Minibinder changes against a Chloroflexota lipoyl-binding domain

The target was the lipoyl-binding domain-containing protein from a Chloroflexota bacterium.

Target sequence: MYSLEERQPPNVDTAVRESNPAHAQKVLTAPMAGTIVKVQVHEGDSVEQRQVLVILSAMKMEHTIVAPYAGKVRRVHYQEGAVVKGGAALVEME

Starting binder: SLERDIEDIRDFLEQFANPANPYGISEEARRAFRRILRRFEAGEYEEAARRLRELMERHPAPSELLREVYRSALKLLLEVVEEVRAAQ

This is the structural model for those sequences.
């Protein structure tokens, strides 16, 4: 469930039929209940692979949620201080 | 608190036993998590801890994040085992 940008249409002409309009998308979820202690990105930011996006405090440790690939942040669901359950969507990437 | 710790461990186990989880663990690991969850829900915390340790050995976590999460869960579960023993 992801996609690539793969072409170079010859300049923009008109409605190109995109061969694959979907991009690879990944929803980064909380693997356990915890508290968001840092949010280090905003919607629209470009990030690199392994860049820290969110720090979650859970089960007496801090856990870093990192970008699995270089890309853009599409959505950030929680603010610092929020308590989340396991499975909660934290960050969506394009 | 003991109650909070139990809730956190249950949430972890439920998340990883869920067939739809996004963490890329094998079906065999997922089923093992489900069996651990059953032991845990029955109050068999020491057995659940033993099985979680075995799972971690047989089905290493597929990422560094998940490895840390498994270790945190096991550590907390062992603390729950000790607290329950001390209350008896």
């Amino acid at each position: 469930m992801y996609s690539l940008e793969e072409r170079q249409p010859p300049n923009v002409d008109t409605a190109v039929r995109e061969s694959n309009p979907a991009h690879a998308q990944k929803v980064l979820t909380a693997p356990m209940a915890g508290t968001i202690v840092k949010v280090q990105v905003h919607e629209g930011d470009s990030v690199e692979q392994r860049q820290v996006l969110v720090i979650l405090s859970a089960m007496k440790m801090e856990h870093t949620i990192v970008a699995p690939y270089a890309g853009k942040v599409r959505r950030v669901h929680y603010q610092e201080g929020a308590v989340v359950k396991g499975g909660a969507a934290l960050v969506e990437m394009e | 608190s003991l109650e909070r710790d139990i809730e956190d461990i249950r949430d972890f186990l439920e998340q990883f036993a869920n067939p739809a989880n996004p963490y890329g663990i094998s079906e065999e690991a997922r089923r093992a998590f489900r069996r651990i969850l059953r032991r845990f829900e029955a109050g068999e915390y020491e057995e659940a801890a033993r099985r979680l340790r075995e799972l971690m050995e047989r089905h290493p976590a597929p990422s560094e994040l998940l490895r840390e999460v498994y270790r945190s869960a096991l550590k907390l579960l062992l603390e729950v085992v000790e607290e329950v023993r001390a209350a008896q």

All structures and outcomes here come from prediction, and no affinity was measured.

The first mutant was D8E+Y23F+A73L+E79D. Binder D8 grazed target M59, Y23 in a loop lay against target P31, A73 met target M59, and E79 formed a salt bridge with target K60. The calculation strongly disfavored it, and the start remained the running best. No reliable pose emerged. Crowding by leucine or the shorter reach of aspartate may have contributed.

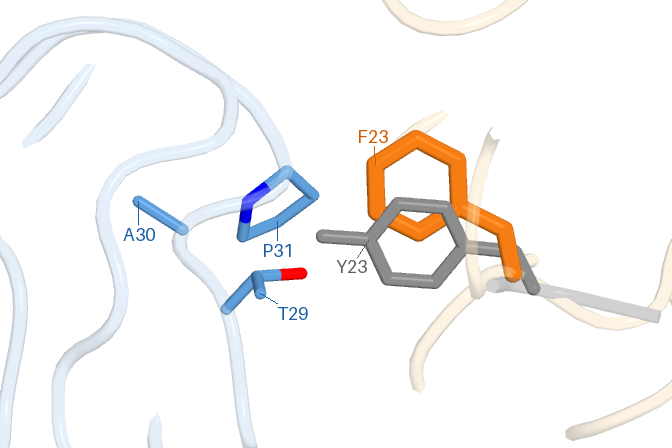
Y23F near target T29, A30 and P31, with the old side chain gray, the new one orange and target residues blue. Dashes in these pictures mark polar contacts in a single prediction; a bond that most other predictions lack is treated as absent in the text.

F12Y changed a residue in binder helix 1 that had no consistent target contact. Computed binding fell sharply, and the complex could not be placed with confidence. The contacts do not explain this, though the added hydroxyl may suit greasy surroundings poorly.

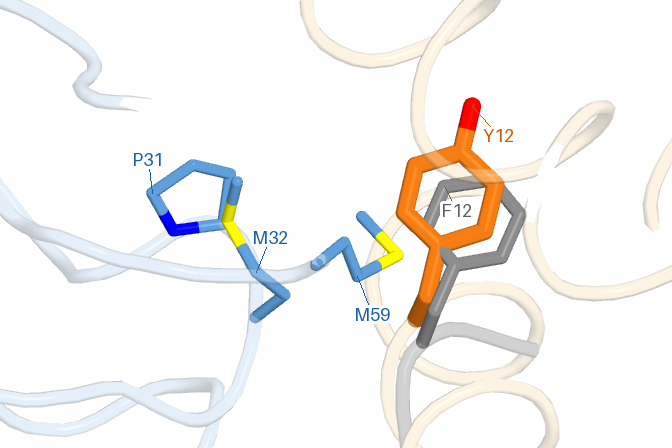
F12Y near target P31, M32 and M59.

V69L lengthened a side chain in binder helix 4 that rested on target P31 and M32. It was predicted to stabilize the complex and became the running best. Leucine kept those contacts and also reached target M59 and H63, probably filling more of this largely hydrophobic patch.

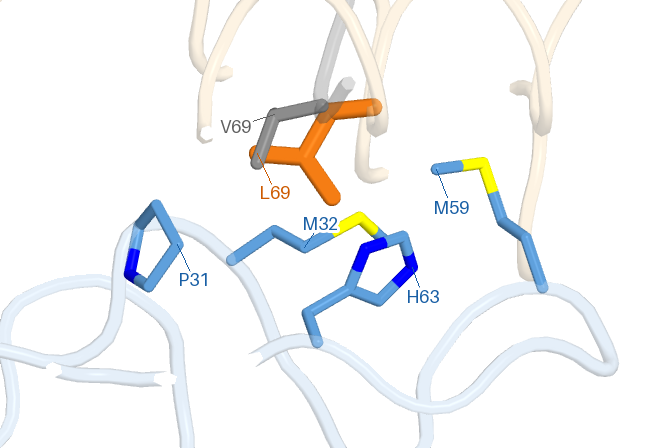
V69L with target P31, M32, M59 and H63.

In Q15D+L66I+E68Q, binder Q15 had skimmed target P31, G86 and G87, E68 had brushed target H63 and T64, and L66 had no regular partner. The mutant was heavily disfavored by the calculation and set aside. Its pose was uncertain. A charge beside proline and glycines could be costly, but no change was tested alone.

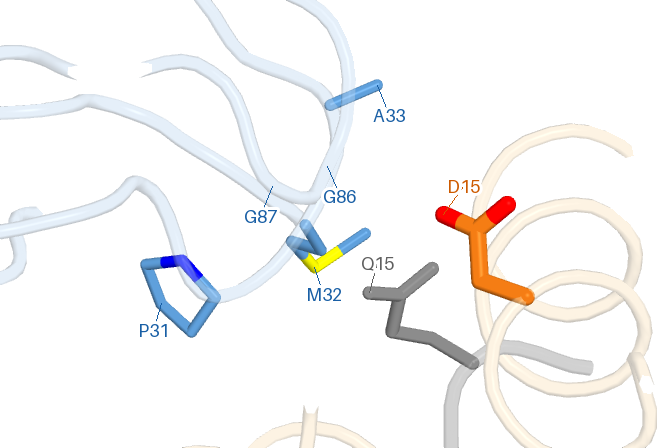
Q15D near target P31, M32, A33, G86 and G87.

L69I altered the branching of the binder leucine that spanned target P31, M32, M59 and H63. Computed binding went far down, so leucine stayed. Isoleucine missed target M59 and the binder shifted, with D11 gaining a hydrogen bond to the target A33 backbone and F12 losing a contact with target M32. In this setting, isoleucine apparently covered the patch less well.

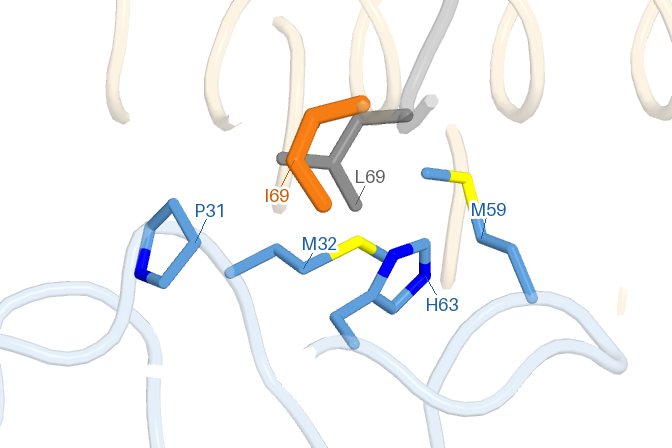
L69I with target P31, M32, M59 and H63.

Next came L65P+E68F+S72A+E79D, all in binder helix 4. L65 lay on target P31, E68 was at the edge of target H63 and T64, S72 met target M59 and M61, and E79 paired with target K60. The mutant was predicted to destabilize the complex greatly and was dropped. Binder F68 reached target M61 and H63, but P65 moved to target V66, A72 kept only target M61, and the salt bridge vanished. Proline may also have distorted the helix.

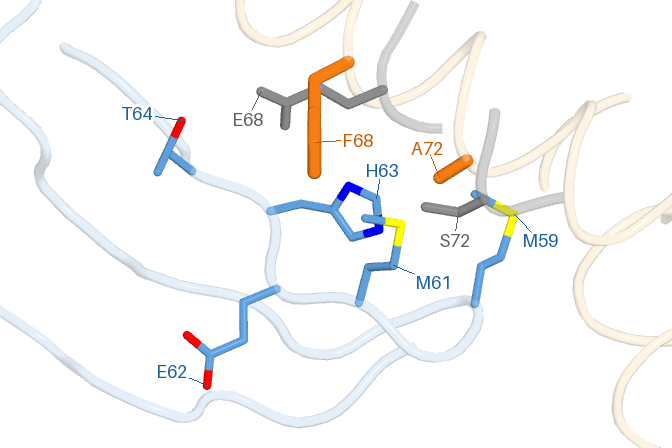
S72A and E68F with target M59, M61, E62, H63 and T64.

D5N+F12Y+L65A changed binder D5, which formed a salt bridge with target K60, F12, by now against target M32 and M59, and L65, on target P31. The calculation disfavored it by a wide margin. There was no dependable pose. F12Y had already fared badly alone, and losing a charge and a leucine may have added to the cost.

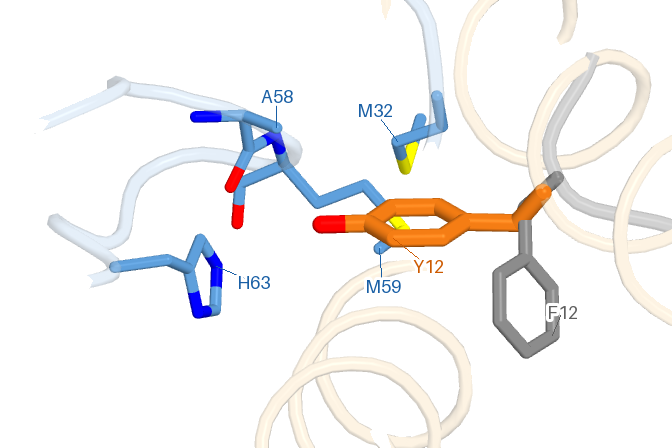
F12Y near target M32, A58, M59 and H63.

For D11N+L65I+S72W, the old binder contacts were D11 lightly with target A33, L65 with target P31, and S72 with target M59 and M61. Computed binding dropped steeply, leaving V69L as the running best. The binder found no convincing position, perhaps because tryptophan was too large for the space beside the methionines.

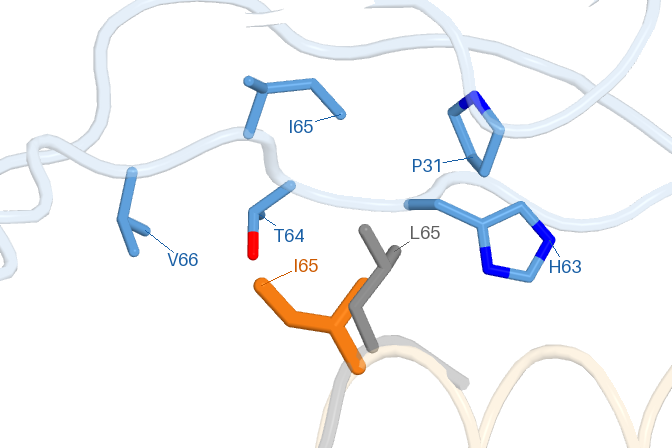
L65I near target P31, H63, T64, I65 and V66.

Q15F+A87Q replaced binder Q15, in faint contact with target P31, G86 and G87, and A87, which had no lasting contact. It was disfavored by the calculation and not kept. F15 settled against target P31 and G86, while Q87 stayed unengaged. The pose shifted, and binder Y23 traded its backbone hydrogen bond from target P31 to T29. The ring's added contact evidently did not offset the other effects.

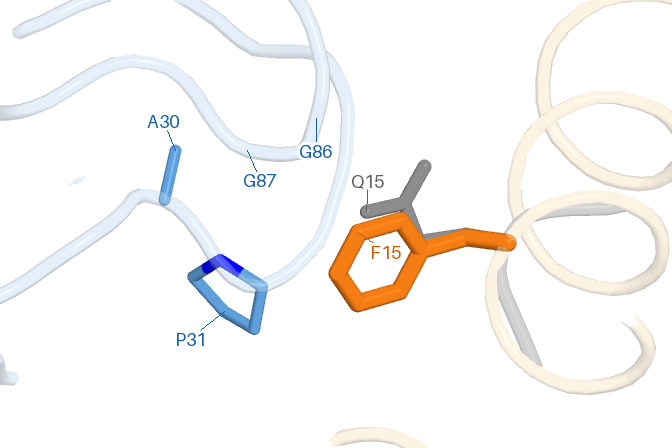
Q15F with target A30, P31, G86 and G87.

D5E+F16T+E68K+L69M involved binder D5, paired with target K60, F16, grazing target P31, E68, grazing target H63 and T64, and L69 on the hydrophobic patch. The predicted destabilization was large, and the mutant was discarded. Without a trustworthy pose, the effects of charge reversal, ring loss and a more flexible methionine could not be separated.

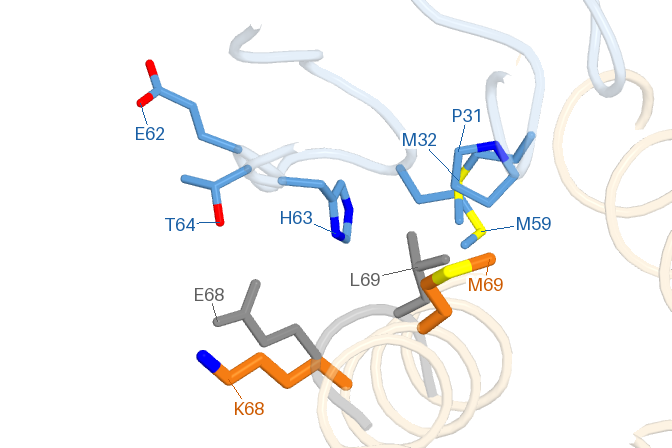
L69M and E68K near target P31, M32, M59, E62, H63 and T64.

D8V+F12L+L69Y+L76A changed binder D8 and F12, respectively in light and firm contact with target M32 and M59, along with L69 on the same patch and L76 against target M59 and K60. Computed binding went down a long way, and the running best held. No pose could be assigned confidently. Resizing so many side chains around target M59 probably spoiled the fit.

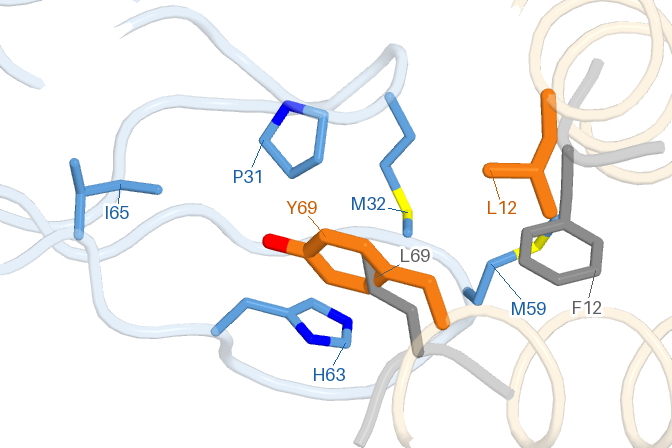
L69Y and F12L near target P31, M32, M59, H63 and I65.

In D11A+Q15W+F16Y+E79N, binder D11 had only brushed target A33, Q15 target P31, G86 and G87, and F16 target P31, while E79 bridged to target K60. The calculation favored this mutant, which became the running best. W15 and Y16 both hydrogen-bonded to the target P31 backbone, and W15 lay across target M32, G86 and G87. Binder Y23 switched from target P31 to T29, A11 grazed target M32, and N79 had no stable partner. Rings that also donate hydrogen bonds plausibly outweighed the lost salt bridge, although neither was tested alone.

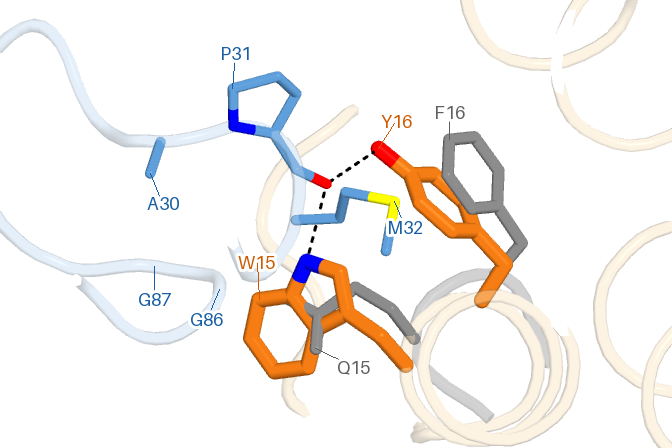
Q15W and F16Y with target A30, P31, M32, G86 and G87.

E68S+L69I+S72A followed. Binder E68 was just within reach of target H63, L69 covered target P31, M32, M59 and H63, and S72 met target M59 and M61. Computed binding went up, and all three changes were carried forward. S68 hydrogen-bonded to target H63, A72 kept both methionines, and I69 again missed target M59. Since L69I alone had been strongly disfavored, its effect seems to depend on context, perhaps the smaller neighbors or the new rings in helix 1.

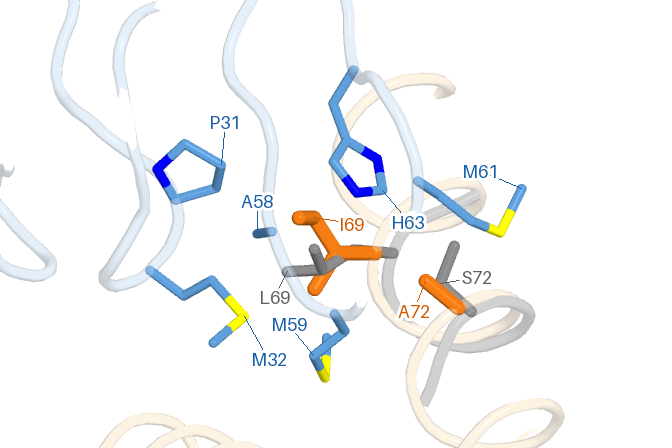
L69I and S72A with target P31, M32, A58, M59, M61 and H63.

H59Y changed a binder loop residue with no persistent target contact. Computed binding was essentially unchanged, and histidine was retained. Tyrosine did not engage the target either, as expected away from the interface.

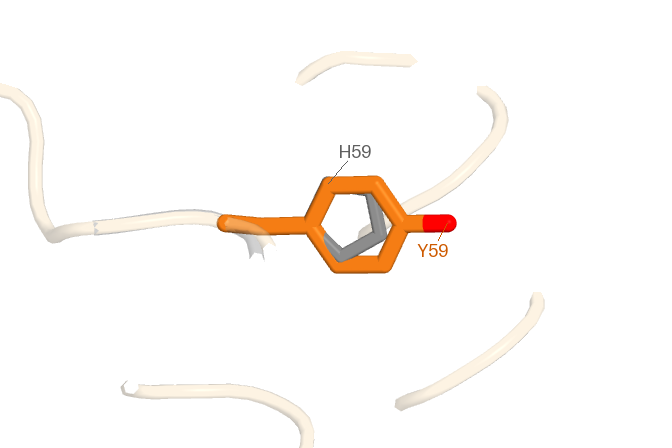
H59Y in the binder, with no target residue near enough to draw.

S68W replaced the binder serine that hydrogen-bonded to target H63. It was predicted to destabilize the complex severely and was not adopted. Tryptophan met target R7, P9, P10 and M61 in a shifted pose, while binder F12 and W15 lost target M32 and L65 lost target I65. The bulky ring seems to have drawn the binder off its main patch.

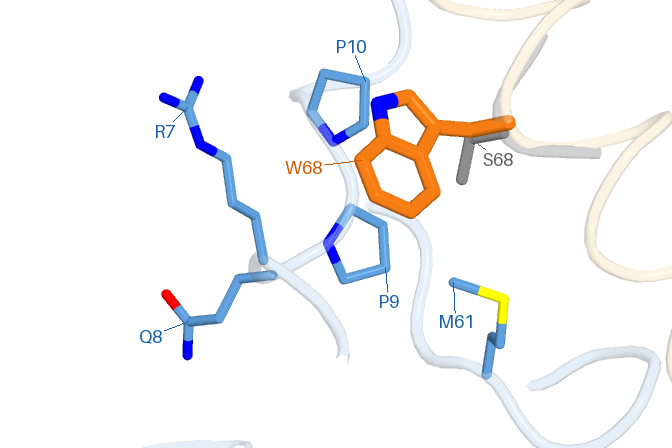
S68W with target R7, Q8, P9, P10 and M61.

Y23A+L66I changed binder Y23, which lay on target P31 and hydrogen-bonded to target T29 and the A30 backbone, and L66, which skimmed target P31. The mutant was favored by the calculation and took over as the running best. A23 made no consistent contact, I66 still skimmed target P31, and the pose shifted. The contacts do not explain the gain, though removing the ring may have let the helices seat better.

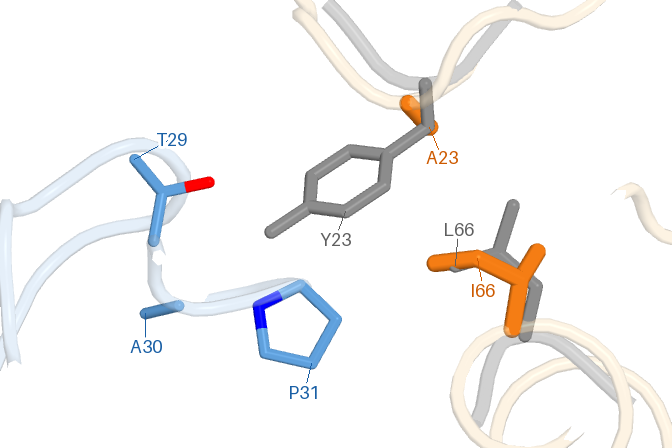
Y23A and L66I near target T29, A30 and P31.

Y16A+L65M changed binder Y16, which lay against target P31 and hydrogen-bonded to its backbone, and L65, on target P31 and I65. Computed binding decreased greatly, so the running best stood. M65 kept the leucine's partners, but A16 lost contact, and binder W15 came off target M32, G86 and G87. This suggests that the tyrosine both anchored the binder and supported the tryptophan.

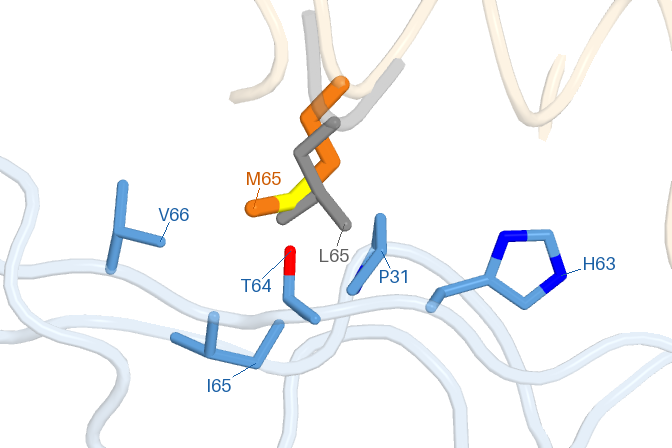
L65M with target P31, H63, T64, I65 and V66.

The overall best carried D11A+Q15W+F16Y+Y23A+L66I+E68S+L69I+S72A+E79N. The calculation favored it far above the start and modelled its interface with confidence.

Final binder: SLERDIEDIRAFLEWYANPANPAGISEEARRAFRRILRRFEAGEYEEAARRLRELMERHPAPSELIRSIYRAALKLLLNVVEEVRAAQ

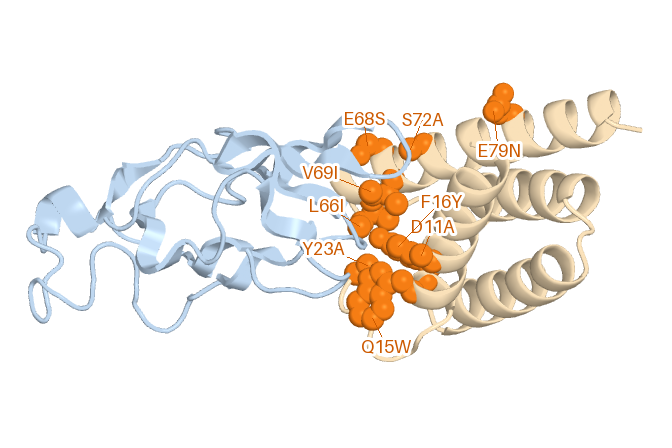
The final complex, with the target pale blue, the binder pale orange and side chains differing from the start as orange spheres.

The predictions favor hydrophobic cover over target P31, M32 and M59, supplied by binder F12, L65, I69 and L76, with leucine or isoleucine at 69 depending on the surroundings. They favor aromatic hydrogen-bond donors, binder W15 and Y16, at the target P31 backbone, with the tryptophan extending over target G86 and G87. Small residues suit binder 72 and 73 beside the target methionines, and serine suits 68 beside target H63. The favored design kept binder D5 paired with target K60, but needed neither the E79 salt bridge nor the Y23 hydrogen bonds. The calculation argues most directly against tyrosine at binder 12 and tryptophan at 68. Proline at 65, bulk at 72 or 73 and loss of the ring at 16 also look unfavorable, though these appeared only alongside other changes.